A Tryptophan-Centred Site on DNA Polymerase III Subunit Chi

An exposed tryptophan is the most distinctive feature of this site. Its broad, flat ring offers a binder a large nonpolar surface, and its ring nitrogen can still form a hydrogen bond. The tryptophan belongs to the chi subunit of DNA polymerase III from Chitinibacteraceae, part of the clamp-loader assembly in bacterial DNA replication. The binder is a minibinder of 85 residues.

Target sequence: MTQVTFYFNVRNREQALCQLVGKALAQKLSISVLAGSESAAYALDRLLWELPQTGFLPHCAADHGDAARTPIVVDHRVELMPARDALFNWTDGVPGGLERYARVIEIVDQSDDARSAARARWRAYLAHGITPEGIDLLELQARP
Starting binder sequence: MSKESEEMKKRRKKLKELYHQFDLIVFELLQIASEETKKKIKKEGQEIRKKFLDLMSREEFSDEELKEMKKYKDEYLEIKKKLLQ

The tryptophan is target Trp49. Around it lie an acidic residue, Asp45, a greasy loop containing Phe56 and Pro58, and a polar edge with His59, His64, Asp66 and Arg69. The starting binder covers this surface mainly with its first two helices. On helix 1, binder Lys16 and Tyr19 lie against target Trp49, Phe27 reaches target Leu25, Pro58 and Pro71, and Glu28 forms a salt bridge with target Arg69. On helix 2, binder Leu53 and Met56 also cover target Trp49.

The structures here are models and the effects on binding are computed from them; no experiment has tested either. Each candidate carries mutations made on the baseline, the best design so far, and replaces it only if it is predicted to do better.

1. The first candidate combines R49L on helix 2 with K80R on helix 3. The pair is predicted to be harmless, neither helping nor hurting, and the baseline stays. Binder Arg49 hydrogen-bonds to the backbone of target Trp49 and Pro52 and lies against target Phe56; Leu49 keeps only the Phe56 contact. At position 80, one positive charge near target Arg69 replaces another. Perhaps leucine's nonpolar fit offsets the lost hydrogen bonds.

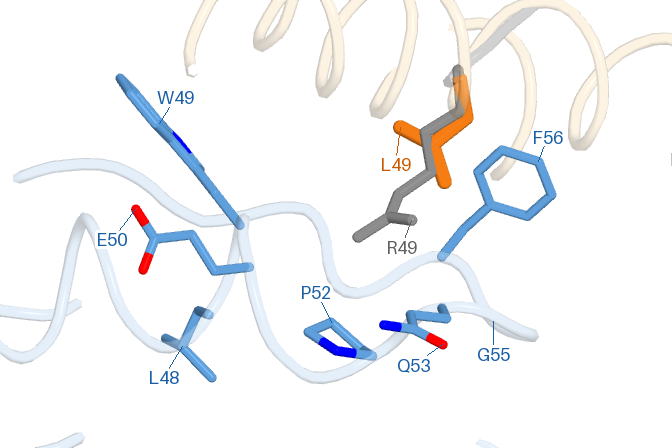
Close-up of R49L, with the old side chain in gray, the new one in orange and target residues, including Trp49, Pro52 and Phe56, in blue. These views use one predicted model apiece and draw its polar contacts as dashes; the text goes by what most predictions agree on, which may be fewer bonds.

2. L24I and F27S, both on helix 1, come next. Together they are predicted to be severely harmful, and the baseline is kept. Binder Leu24 touches target Pro58 and Arg69, while Phe27 covers target Leu25, Pro58 and Pro71. With both changed, the model finds no reliable placement for the binder. Serine is small and polar, so a likely reason is the loss of nonpolar bulk at position 27, though L24I may contribute.

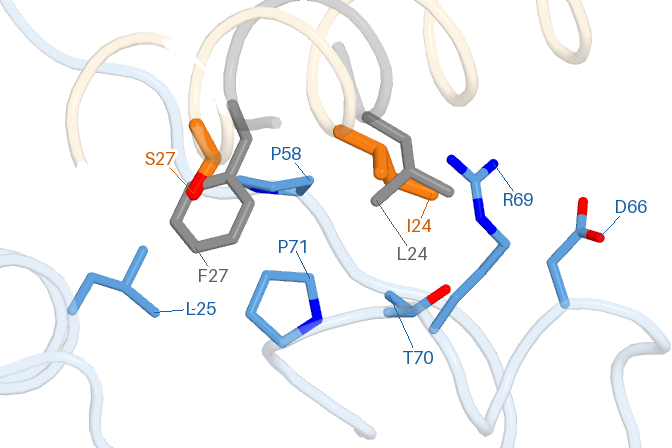
Close-up of L24I and F27S, with target Leu25, Pro58, Arg69 and Pro71 among the residues drawn.

3. D23E and F27M are tried together on helix 1. The modelled interaction is essentially unchanged, so the baseline stands. Binder Asp23 touches target Pro58; Glu23 reaches target Phe56 as well. Met27 keeps target Pro71 but gives up Leu25 and Pro58. Nearby, binder Tyr19 and Phe22 gain contact with target Phe56, while Gln46 loses it. A hydrogen bond to target Asp66 passes from binder His20 to Gln21. The gains and losses plausibly cancel.

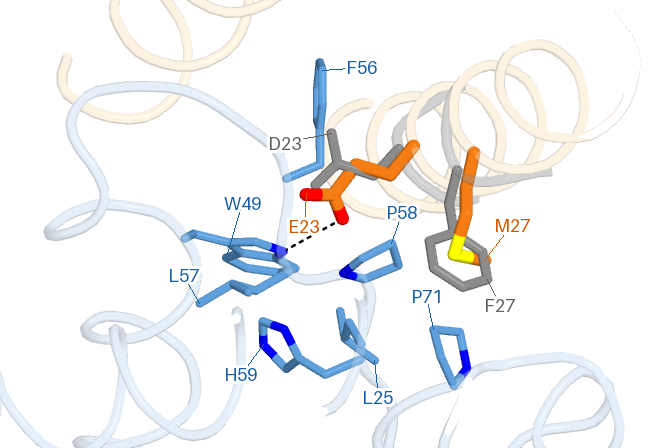
Close-up of D23E and F27M, with target Leu25, Phe56, Pro58 and Pro71 among the residues drawn.

4. D23E returns, now with Q46S on helix 2. This candidate is also predicted to bind about as well as the baseline, which remains in place. Binder Glu23 gains a hydrogen bond to target Trp49 and contact with Phe56, while keeping Pro58. Ser46 only grazes target Phe56, which Gln46 had covered. The shorter serine probably gives back what the longer glutamate gains.

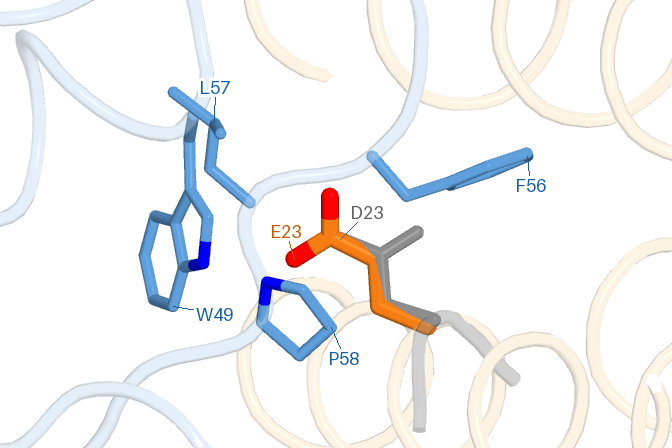
Close-up of D23E, with target Trp49, Phe56, Leu57 and Pro58 drawn.

5. K42R and R49Y change two positively charged residues on helix 2. The modelled interaction becomes much weaker, and the baseline is retained. Binder Lys42 has only marginal contact with target Thr54 and Phe56, whereas Arg49 hydrogen-bonds to the backbone of target Trp49 and Pro52. The candidate has no dependable modelled pose. Tyrosine's rigid ring may fit poorly where the flexible arginine lay, but the pair does not separate the two effects.

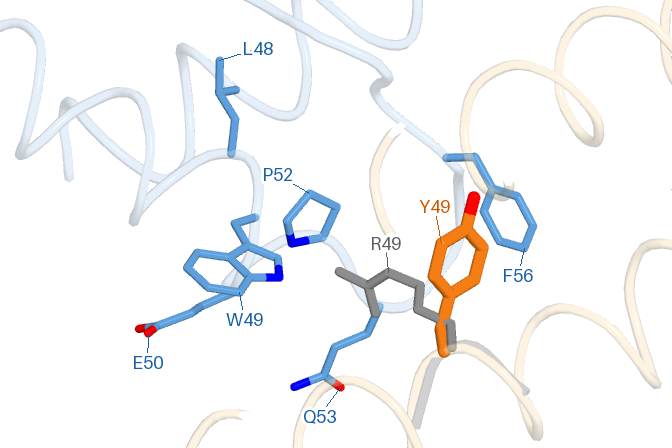
Close-up of R49Y laid onto the earlier design's pose, with target Trp49, Pro52 and Phe56 among the residues drawn.

6. F27K on helix 1 is paired with M56L on helix 2. The combination is predicted to be strongly harmful and is not carried forward. Binder Phe27 lies among target Leu25, Pro58 and Pro71, and Met56 rests on target Trp49; neither replacement has a trustworthy modelled position. Placing lysine's charge in a nonpolar setting is the likelier problem, since M56L swaps one nonpolar side chain for another.

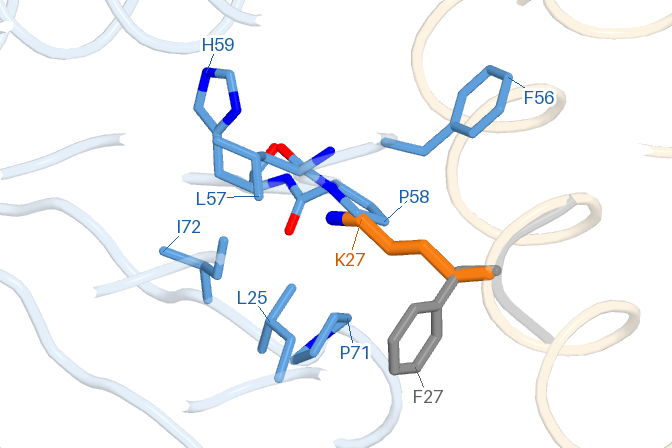
Close-up of F27K laid onto the earlier design's pose, with target Leu25, Pro58 and Pro71 among the residues drawn.

7. K42Y and L53D both fall on helix 2. This candidate is predicted to bind more weakly, leaving the baseline as it was. Binder Leu53 rests on target Trp49, while Lys42 makes only slight contact with target Thr54 and Phe56. The model no longer places the interface with confidence. Aspartate puts a charge where a nonpolar side chain met the tryptophan, a plausible cause, although K42Y is not tested alone.

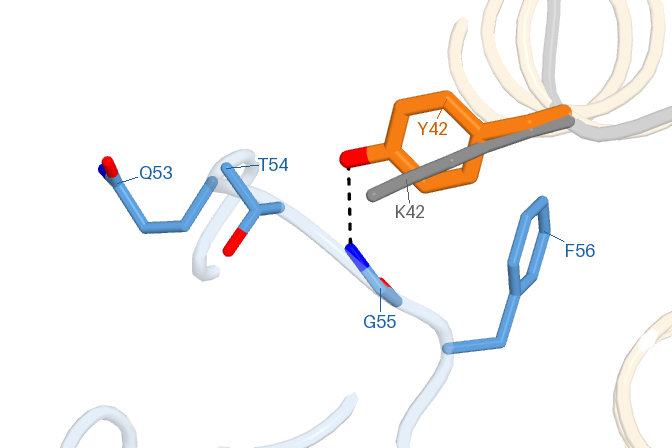
Close-up of K42Y, with target Gln53, Thr54, Gly55 and Phe56 drawn.

8. K16R on helix 1 joins S57N on helix 2. The pair is predicted to be helpful, and the candidate becomes the new baseline. Binder Lys16 only lay against target Trp49; Arg16 keeps that contact, adds a salt bridge with target Asp45, and hydrogen-bonds to both the side chain and backbone of target His59. Asn57 gains a hydrogen bond to target Arg46, where Ser57 had no lasting contact. The added polar contacts probably help, but their shares are unknown.

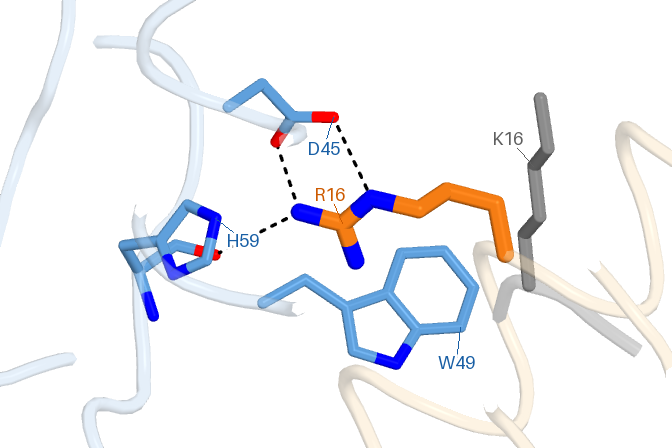
Close-up of K16R, with target Asp45, Trp49 and His59 drawn.

9. R16M and E28D are made on helix 1 of this new baseline. Predicted binding falls sharply, so both are dropped. Binder Arg16 pairs with target Asp45 and Glu28 with target Arg69; in the candidate, neither position is modelled reliably. Methionine cannot replace arginine's charge. Aspartate keeps the charge of glutamate but is shorter, so it may reach less well.

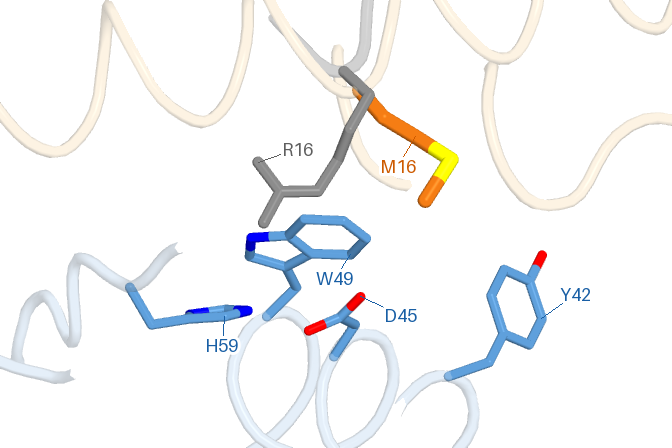
Close-up of R16M, with target Tyr42, Asp45, Trp49 and His59 drawn.

10. H20K and F27W are introduced together on helix 1. The candidate is predicted to bind more tightly and becomes the baseline. Binder His20 had touched target Cys60 and Thr70 and hydrogen-bonded to target Asp66 and the backbone of His59. Lys20 instead forms a salt bridge with target Asp45 and lies against Trp49. Trp27 keeps Phe27's contacts with target Pro58 and Pro71. Elsewhere, binder Leu30 meets target Phe56 and Gln31 hydrogen-bonds to target Lys28. The new charge pairing is one likely contributor.

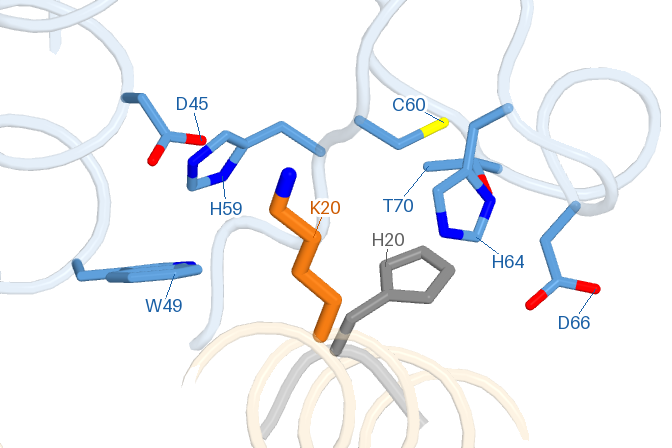
Close-up of H20K, with target Asp45, Trp49, His59 and Asp66 among the residues drawn.

11. Q46L and R49K change neighbouring turns of helix 2. The modelled interaction gets stronger, and both mutations are carried forward. Binder Leu46 keeps contact with target Thr54 and Phe56 but loses Gln46's hydrogen bond to the Thr54 backbone; binder Lys42 now makes one there. Lys49 retains Arg49's contacts and adds a hydrogen bond to the backbone of target Gly55. A nonpolar residue beside Phe56 is a sensible match, though the pair shares the credit.

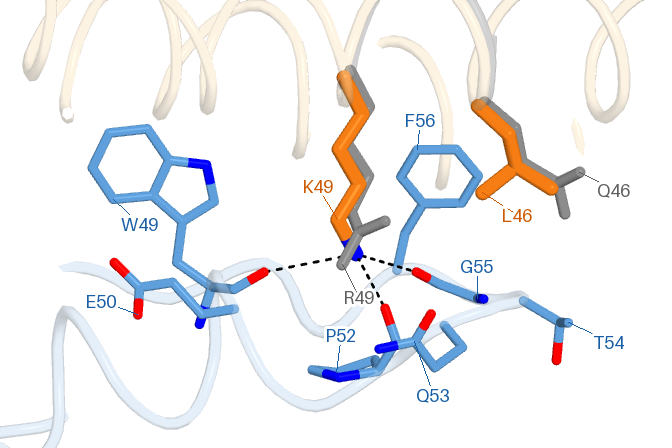
Close-up of Q46L and R49K, with target Trp49, Pro52, Thr54, Gly55 and Phe56 among the residues drawn.

12. V26Y and E28I are placed on helix 1. They are predicted to be very harmful together, and the baseline is unchanged. Binder Val26 rests on target Phe56, and Glu28 forms the salt bridge with target Arg69. The candidate yields no reliable pose. Isoleucine cannot pair with arginine's charge, and tyrosine may be too bulky at position 26; either could be responsible.

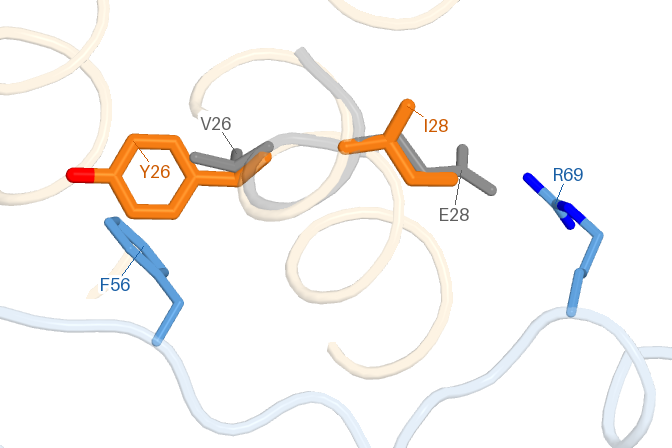
Close-up of V26Y and E28I laid onto the earlier design's pose, with target Phe56 and Arg69 drawn.

13. F22V and L29M alter two helix 1 residues that have no lasting contact with the target. The candidate is nevertheless predicted to bind more tightly, and it becomes the baseline. Neither new side chain gains a contact, so the interface does not explain the result. An effect within the binder itself is possible but not shown.

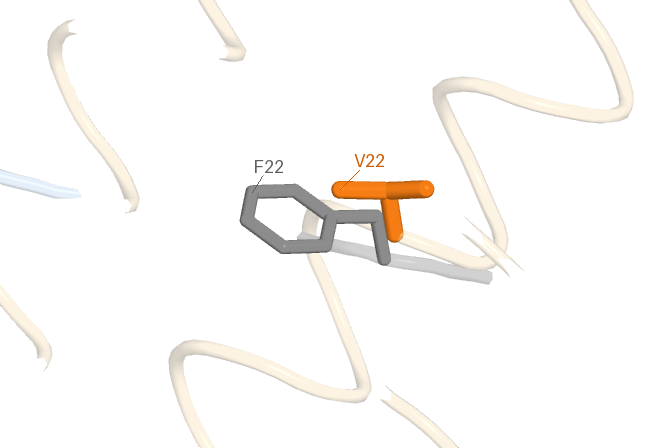
Close-up of F22V, where no target residue is close enough to be drawn.

14. K20F on helix 1 is combined with I48L on helix 2. The prediction is weaker binding, and Lys20 and Ile48 stay. Phe20 touches target His59, Cys60, His64, Asp66 and Thr70, but the salt bridge from binder Lys20 to target Asp45 is gone. Binder Arg16 also loses target Tyr42, and Glu17 loses its contact against His64. Position 48 does not touch the target in either form. More contacts evidently need not compensate for a lost charge pair.

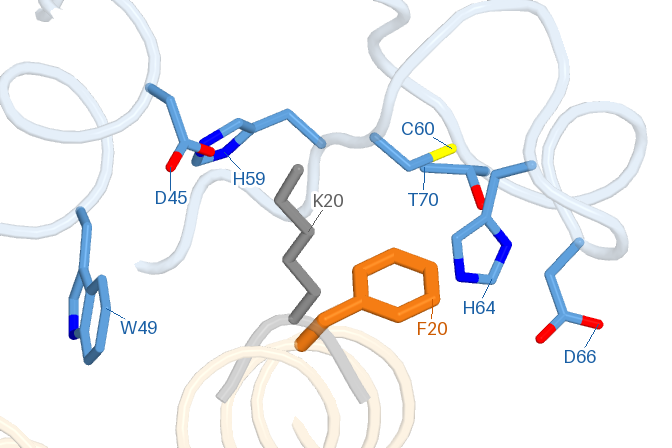
Close-up of K20F, with target Asp45, Trp49, His59, His64 and Asp66 among the residues drawn.

15. M8Q and D23Q are both on helix 1. They are predicted to be harmful as a pair, so the baseline holds. Binder Gln23 keeps target Pro58 and gains a hydrogen bond to the backbone of target Leu57; Tyr19 gains one to the backbone of Trp49. Binder Lys42 loses contact with target Thr54, and position 8 has no target contact. The contacts alone do not account for the decline.

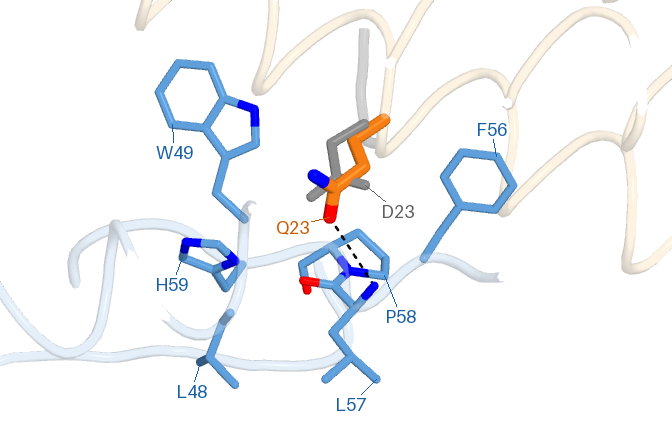
Close-up of D23Q with M8Q also present, showing target Trp49, Phe56, Leu57 and Pro58 among the residues drawn.

16. D23Q appears again, this time with E59P in a binder loop. Once more the modelled interaction gets weaker, and the baseline remains. The same hydrogen bonds appear at binder Gln23 and Tyr19, while Lys20 loses contact with target Trp49 and Lys42 with Thr54. Position 59 does not touch the target. Since D23E was harmless earlier and D23Q is the shared change in two weaker candidates, the negative charge at position 23 may matter, although no charged partner is seen.

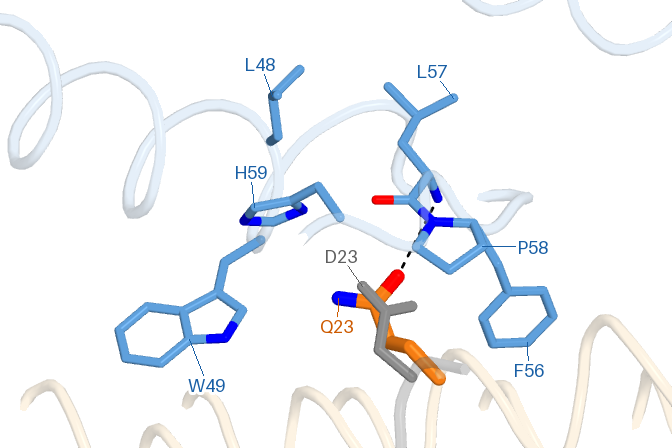
Close-up of D23Q with E59P also present, showing target Trp49, Phe56, Leu57 and Pro58 among the residues drawn.

The best design is therefore the candidate with F22V and L29M, which also carries K16R, S57N, H20K, F27W, Q46L and R49K. It is predicted to bind far more tightly than the starting design.

Final binder sequence: MSKESEEMKKRRKKLRELYKQVDLIVWEMLQIASEETKKKIKKEGLEIKKKFLDLMNREEFSDEELKEMKKYKDEYLEIKKKLLQ

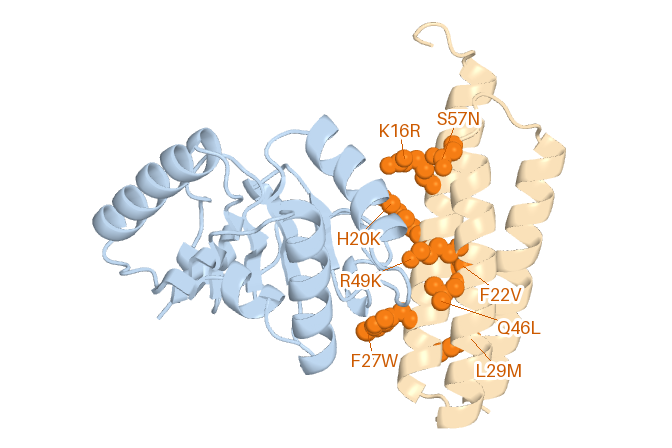
The whole final complex, with the target in pale blue, the binder in pale orange and the side chains that differ from the start as orange spheres.

What this target wants from a binder, according to the predictions, is a nonpolar core with well-placed charges around it. Near target Trp49 and Asp45, they favor positively charged side chains at binder positions 16 and 20, which can pair with the aspartate while lying against the ring. Leu53 and Met56 supply nonpolar cover for the same tryptophan; a charge at position 53 is best avoided, though L53D was tested only alongside another change.

Against target Pro58 and Pro71, position 27 favors a large nonpolar side chain. Tryptophan sits in the best design and methionine was tolerated, while serine and lysine appeared only in much weaker candidates. Around target Phe56, the predictions favor compact Val26, Leu46, and a long, flexible Lys49 that also reaches backbone groups of the loop. Leucine was tolerated at position 49; tyrosine appeared in a much weaker pair.

Glu28 is worth keeping opposite target Arg69, since both replacements came in much weaker candidates, and an acidic residue looks preferable at position 23. These lessons remain provisional because every candidate carried two mutations. An added contact is not a gain in itself: what it replaces matters too.